# Exploring nanobody substitutions against a putative DNA-binding protein

The target was a putative DNA-binding protein from Alphaproteobacteria.

Target sequence: MPRMSIQSRVSRNIQRIRREKDLSQEEVAHRADIHQTYLSGVETGKRNPSILVVERIAKALGVDVSEIFKPN

Starting nanobody sequence: EVQLVESGGGVVQPGGSLRLSCAASGFTFKDISMSWVRQAPGKGPEWVSAILKKGDTIYYADSVKGRFTISRDNSKNTLYLQMNSLRPEDTALYYCAKDSPGDGINELEISSQGTLVTVSS

Co-folded model of the target and the binder:
């Protein structure tokens, strides 16, 4: 098993990008058509979103899917 | 039991090409989105590319765009990665990973040893 999970990277990148754009979890979740509590779970590492959900979040944040997976 | 078996790695010179394969079993392959992930020596895992279950939507990491091509053959339960114009920084263990509803691509879905690609002059 790799020492750093891709899930952890996804969680950190989503939170970082959202905060950089000054967007609330409520606003991003609304744009992505997901529940705010689900997005909170993604950002805290409690939920491991599918590629399809990552795609919706990326669109809501105005970035390409590759930005969500970028190495830290 | 889910099994993912990678093959096609080897040693090549910079500028060379390799084609990786991932044989999948233990799940309905055609219904699942798939990714390639790589891990260079001493580094954490890096997502490389994804292909959605329908095969019509494909994403690449910026570092590989234009050089790598992901594809799938649902009749053979096989995922492919065509790697062209290889560079030393592509040296890594390459793994395929299955995506799952609610679980996504994560360390739990990478249950294989991978296939080693070494790019050196």

All structures and binding effects described here were predicted by computation, not measured.

## Variant 1

Changing the binder from D to V at position 99 and I to M at position 110 (numbered sequentially along the chain) sharply decreased predicted affinity. D99 had rested against target S50 and I51 and hydrogen-bonded to the I51 backbone, whereas I110 had no consistent contact. The variant could not be placed reliably. Valine's side chain cannot hydrogen-bond, making position 99 the likelier cause.

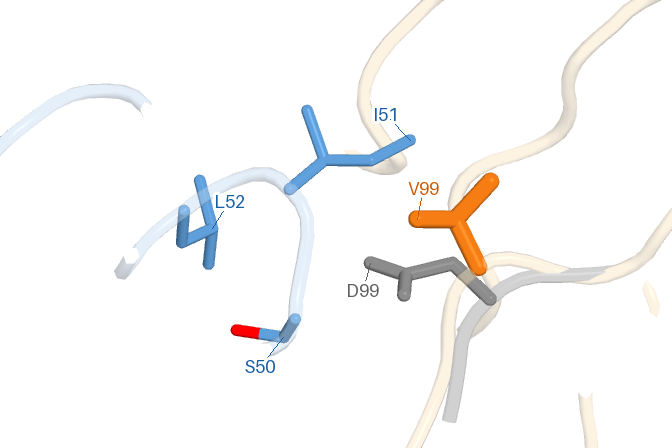
D to V at position 99, overlaid on the earlier pose, with the old side chain gray, the new one orange, and target S50, I51 and L52 blue. Here and below, any dashes link polar atoms that lie close in one sampled model; the text counts only contacts that most of the models share.

## Variant 2

With Y to W at position 59 and D to N at position 103, the design came out behind the starting nanobody in the prediction. Y59 had hydrogen-bonded to target E55 and lain against E55 and V65, while D103 had shared a backbone hydrogen bond with target N48. No dependable pose emerged. Tryptophan is bulkier and lacks tyrosine's hydroxyl, but either substitution could have been responsible.

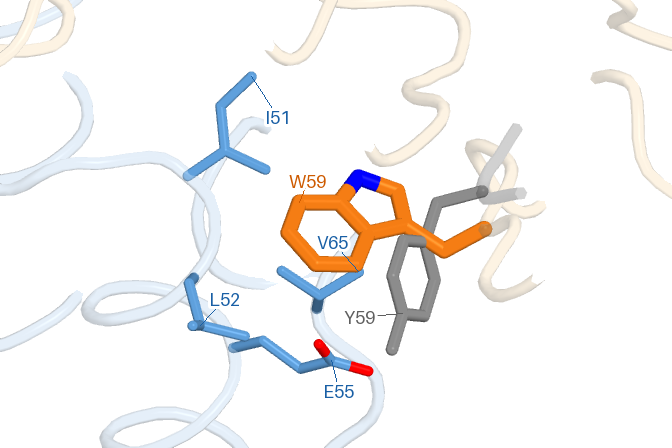
Y to W at position 59, beside target I51, L52, E55 and V65.

## Variant 3

Combining D to G at position 99 with D to Y at position 103 was expected to give a much weaker binder than the start. Glycine left no side chain to reach target S50 and I51, and tyrosine put a large ring where the binder had met target N48. The pose was uncertain, so any new contacts were unknown.

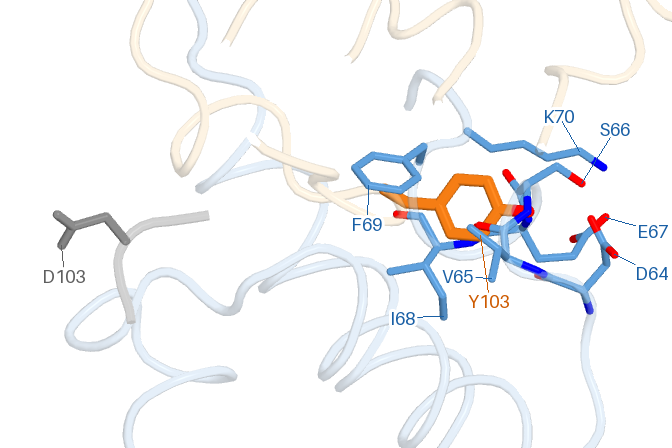
D to Y at position 103, overlaid on the earlier pose, with target residues D64 through K70.

## Variant 4

Predicted affinity fell steeply with D to L at position 99 and D to T at position 103. Leucine resembles aspartate in shape but lacks the oxygens to accept a hydrogen bond from the target's I51 backbone. Shape alone may therefore have been insufficient, though the second substitution and an unresolved pose limited that inference.

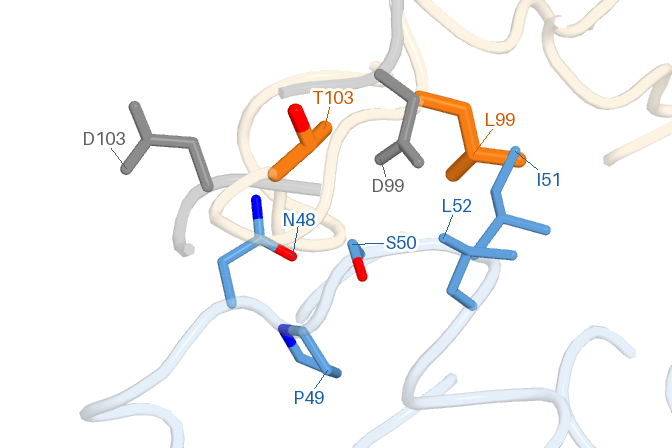
D to L at position 99 and D to T at position 103, overlaid on the earlier pose beside target N48 through L52.

## Variant 5

The pairing of Y to Q at position 59 and D to I at position 99 finished far behind the start in the prediction. Glutamine kept hydrogen-bonding ability but gave up the ring that had covered target E55 and V65. Isoleucine offered nothing polar to the target's I51 backbone. Both losses were plausible causes, with no trustworthy pose to distinguish them.

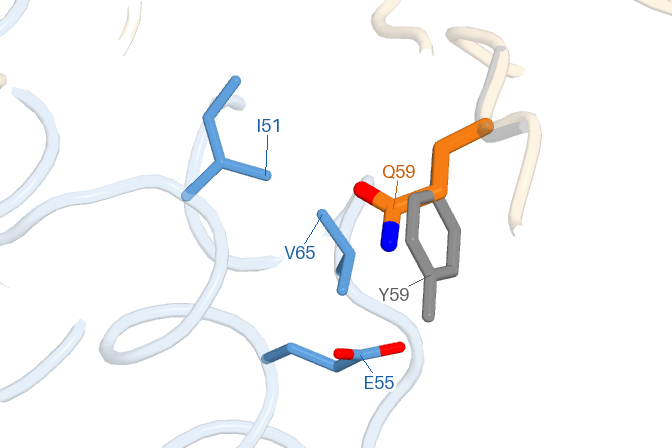
Y to Q at position 59, overlaid on the earlier pose near target I51, E55 and V65.

## Variant 6

Substituting Y to R at position 59 and D to T at position 99 greatly decreased predicted affinity. In principle, arginine could pair with target E55 and threonine could hydrogen-bond to the target's I51 backbone, but no convincing pose supported either. Threonine, shorter and uncharged, may have been a poor stand-in for aspartate.

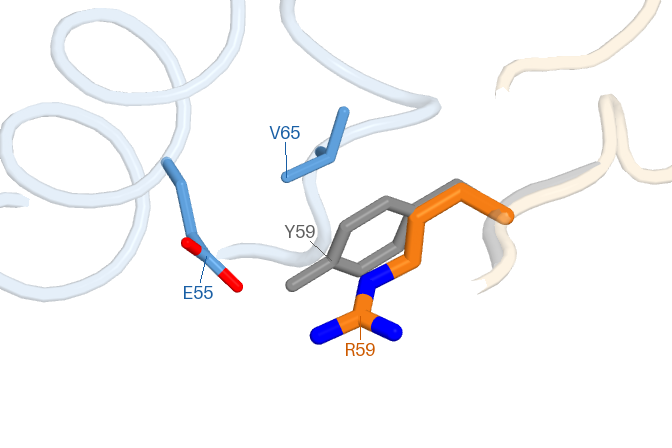
Y to R at position 59, overlaid on the earlier pose near target E55 and V65.

## Variant 7

A variant with F to V at position 29 and S to N at position 33 was expected to be a weaker binder, leaving the start as the running best. Neither residue at position 29 steadily touched the target. N33 packed against target I51, which serine had only grazed, and binder K65 gained a hydrogen bond to target S66. However, binder A50 and D99 lost their packing against I51, as did binder V37 against target I6. Those losses may have outweighed the gains.

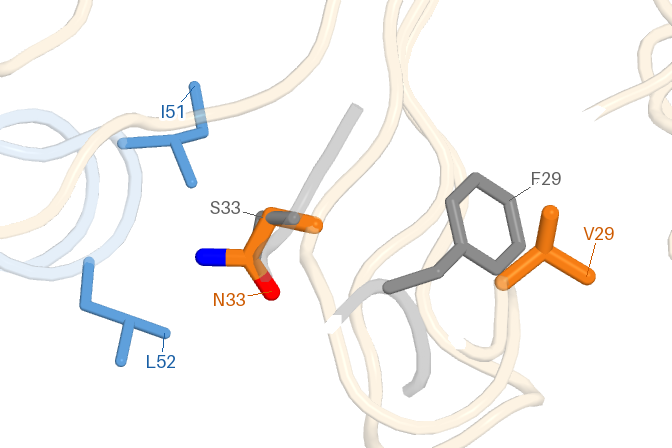
S to N at position 33 and F to V at position 29, with target I51 and L52.

## Variant 8

Predicted affinity increased with T to R at position 57 and G to H at position 104, and this variant became the running best. T57 had scarcely reached target E55, whereas the longer, positively charged arginine lay against it and formed a salt bridge. G104 had brushed target N48, P49 and S50, and H104 made no lasting contact. The new charge pair was the likelier explanation, although it was not tested alone.

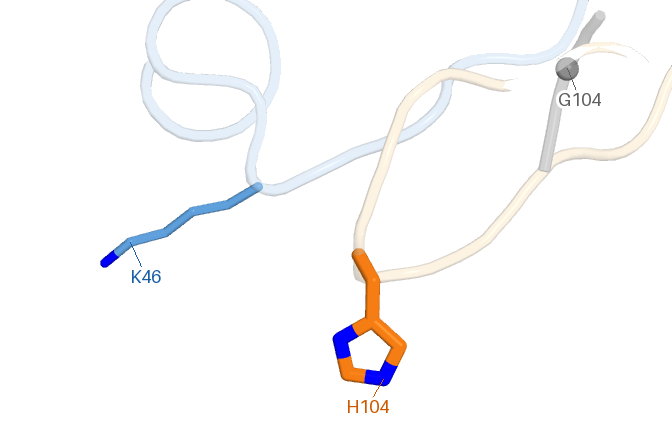
G to H at position 104, with target K46 and the old binder overlaid on the new pose.

## Variant 9

Adding E to N at position 107 and L to W at position 108 put the design ahead in the prediction, and both were carried forward. E107 had formed a salt bridge with target R3. In a shifted pose, N107 instead leaned on target N48 and hydrogen-bonded to the backbone of N48 and P49. W108 kept leucine's contact with target I6 and also reached F69. Backbone bonding and broader hydrophobic coverage could each have helped.

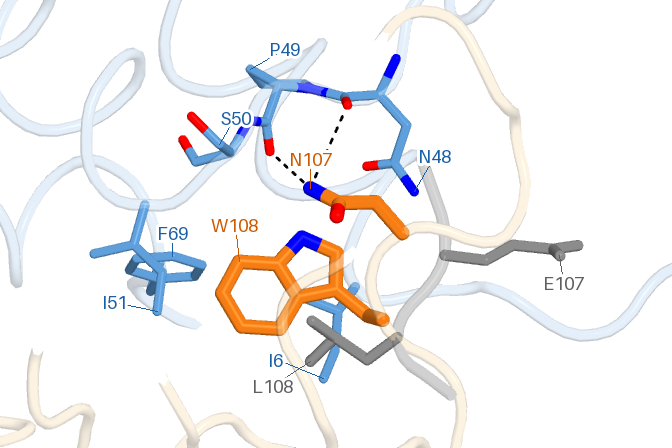
E to N at position 107 and L to W at position 108, near target I6, N48, P49 and F69, with the old binder overlaid on the new pose.

## Variant 10

Relative to the running best, A to L at position 50 and H to Y at position 104 decreased predicted affinity. L50 retained alanine's contact with target I51 and added F69. H104 had only skimmed target N48, and Y104 skimmed R47 and N48. These contacts did not explain the decrease.

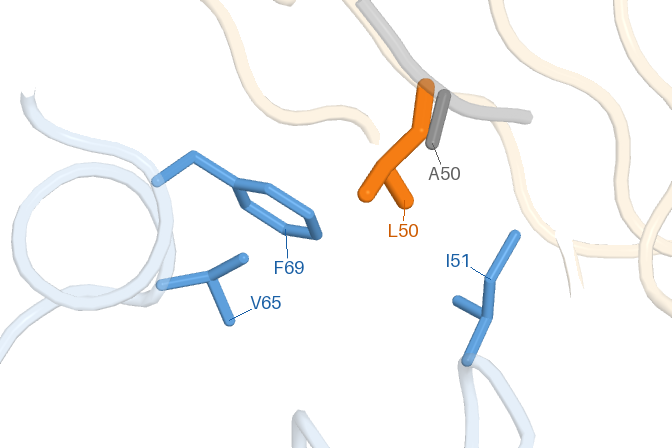
A to L at position 50, beside target I51, V65 and F69.

## Variant 11

A much weaker binder was expected from D to F at position 99 together with G to L at position 102. Phenylalanine could not reproduce aspartate's bond to the target's I51 backbone. Leucine replaced a flexible glycine that had lightly touched target N48, possibly straining the binder's loop. The modelled complex was too uncertain to confirm either explanation.

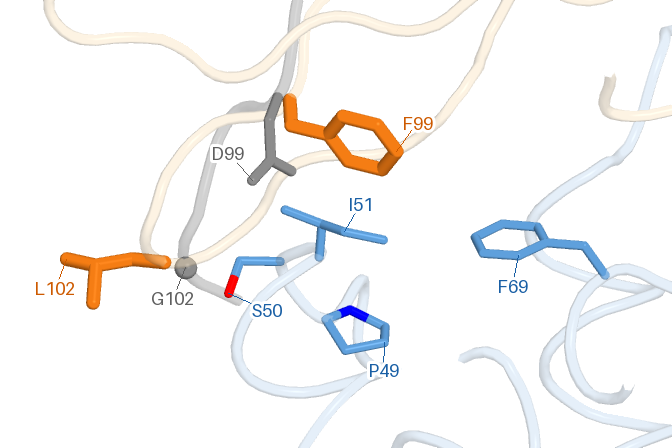
D to F at position 99 and G to L at position 102, with target P49, S50, I51 and F69.

## Variant 12

The variant carrying Y to H at position 59 and I to G at position 105 came out ahead in the prediction and became the running best. Histidine's smaller polar ring preserved the hydrogen bond to target E55 and the packing against E55 and V65. At position 105, a backbone hydrogen bond switched from target N48 to Q7.

Elsewhere, binder L52 reached target E55, binder P101 met target S50, and binder G102 bonded backbone to backbone with target N48. Glycine's flexibility may have let the loop settle more closely, but its effect could not be separated from histidine's.

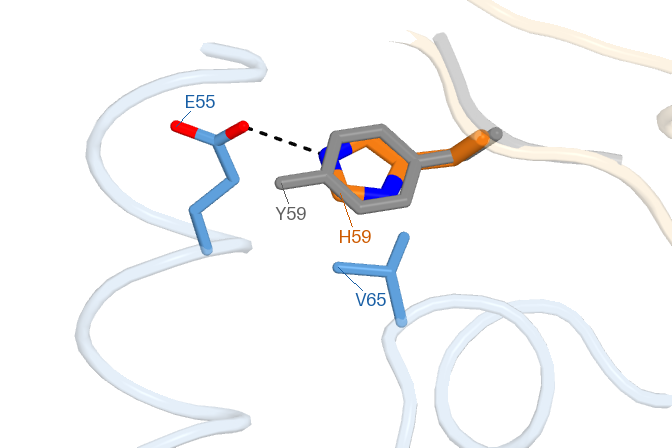
Y to H at position 59, beside target E55 and V65.

## Variant 13

Predicted affinity was essentially unchanged by S to E at position 35 and N to D at position 106, so neither was kept. S35 had grazed target I51, while E35 formed a salt bridge with target R3. D106 lost asparagine's backbone hydrogen bond to target N48, and binder W108 traded contact with target I51 for R3. The gains and losses may have cancelled.

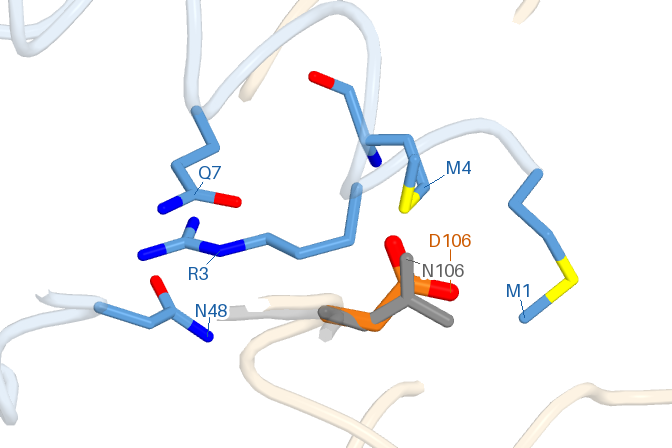
N to D at position 106, with target R3, Q7 and N48.

## Variant 14

Restoring two starting residues, H to Y at position 59 and W to L at position 108, decreased predicted affinity. Tyrosine made the same contacts as histidine. Leucine still touched target I6 and I51 but no longer reached F69. Binder A50 and L52 also lost contact with target I51, amid other rearrangements that included a new salt bridge from binder D62 to target K70. The pattern suggested, without proving, that the large ring at position 108 mattered.

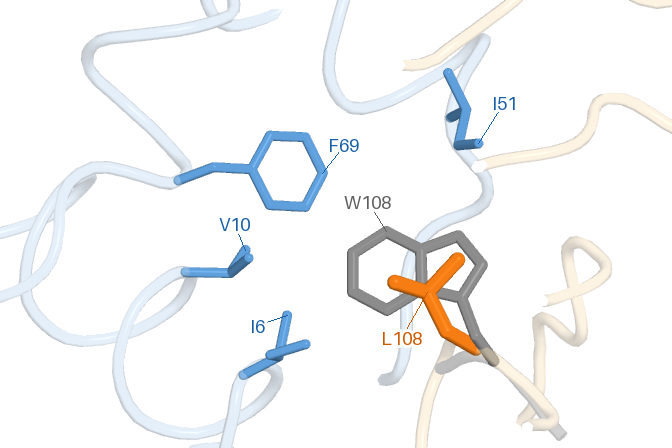
W to L at position 108, among target I6, V10, I51 and F69.

## Variant 15

With A to L at position 50 and N to S at position 107, the design fell behind the running best in the prediction. L50 again added target F69 to its I51 contact, while the shorter S107 only brushed target Q7 and N48, losing asparagine's packing against N48. Both variants containing L50 had now trailed, hinting that extra bulk was unhelpful there, though each carried another substitution.

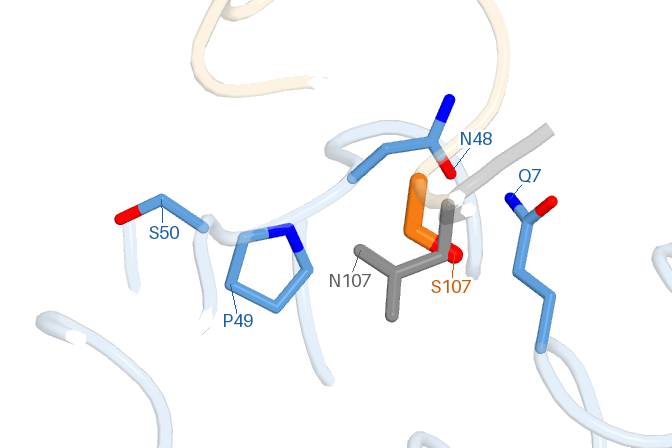
N to S at position 107, near target Q7, N48, P49 and S50.

## Variant 16

Introducing S to G at position 33 and D to K at position 99 caused a large decrease in predicted affinity. Both original residues had rested against target I51. Glycine removed one side chain, and lysine replaced a hydrogen-bond acceptor with a long, positive donor, probably a poor partner for the backbone there. No reliable pose was found.

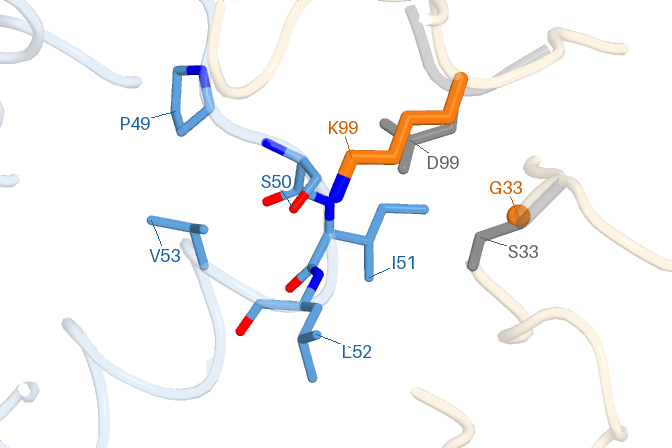
D to K at position 99 and S to G at position 33, overlaid on the earlier pose beside target P49 through V53.

## Variant 17

The design with L to N at position 52 and P to L at position 101 was expected to be a far weaker binder. Binder L52 had packed against target I51 and E55, and P101 against target S50. Losing a hydrophobic contact, proline's rigidity or both could have been responsible. The pose was unresolved even though D99 remained.

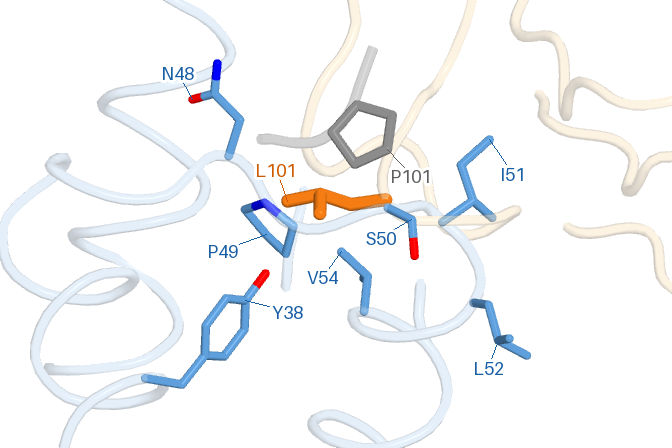
P to L at position 101, overlaid on the earlier pose near target Y38 and N48 through L52.

## Variant 18

Together, L to Q at position 52 and D to Y at position 99 came out far behind in the prediction. Glutamine put a polar group where leucine had met hydrophobic target I51, and tyrosine put a bulky ring where aspartate had bonded to its backbone. Either may have disrupted that patch, but the new contacts could not be established.

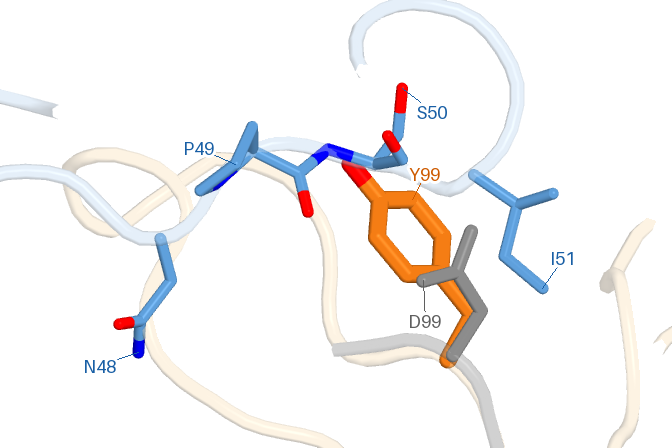
D to Y at position 99, overlaid on the earlier pose beside target N48 through I51.

## Variant 19

Predicted affinity decreased greatly with R to K at position 57 and N to L at position 106. Lysine preserved the salt bridge to target E55. L106 kept a backbone bond to target N48, added others to S5 and P49, and nestled against V10, P49, V54 and F69. Yet the pose shifted, and binder L52, P101 and G102 lost their respective contacts with target E55, S50 and N48. Accommodating leucine may have cost more across the interface than it gained locally.

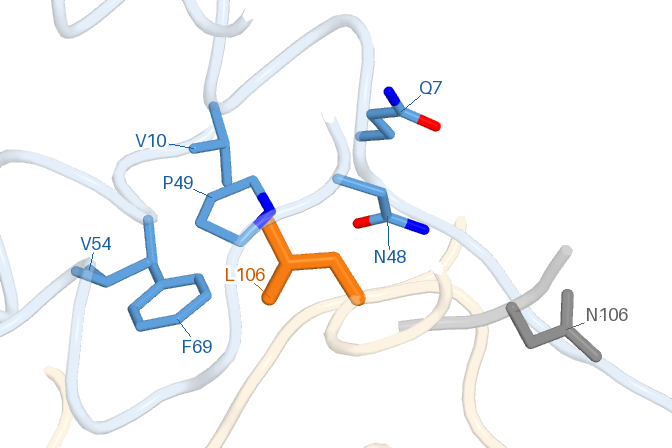
N to L at position 106, near target V10, N48, P49, V54 and F69, with the old binder overlaid on the new pose.

## The final design

Variant 12 was the overall best and was expected to be a much stronger binder than the start. It carried R57, H59, H104, G105, N107 and W108.

Final sequence: EVQLVESGGGVVQPGGSLRLSCAASGFTFKDISMSWVRQAPGKGPEWVSAILKKGDRIHYADSVKGRFTISRDNSKNTLYLQMNSLRPEDTALYYCAKDSPGDHGNNWEISSQGTLVTVSS

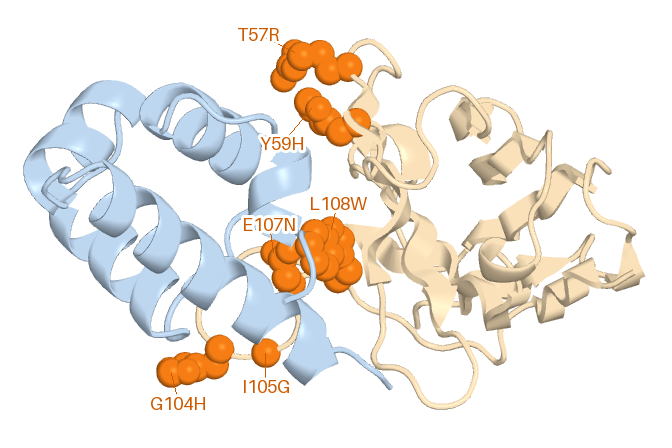
The whole final complex, with the target pale blue, the binder pale orange, and side chains that differ from the start as orange spheres.

## What this target wants from a binder

The predictions most consistently favored keeping binder D99. Its carboxylate plausibly suited the exposed backbone of target I51 at the start of a helix. Every variant replacing it fell far behind, although none changed it alone.

They also favored hydrophobic coverage of target I6, I51 and F69, supplied by binder V37, P45, W47, a small A50, L52 and a large aromatic W108. Opposite target E55, the favored design had a positive R57 and a hydrogen-bonding ring, H59. Along target N48 to S50, it had P101, backbone bonds from G102 and N106, and an amide at position 107, with a flexible glycine at 105.

The predictions disfavored variants with polar residues at binder position 52 or leucine at 50 or 106, subject to the same caution about paired substitutions. Extra contacts alone were not enough, and preserving the existing fit around target I51 appeared to matter more.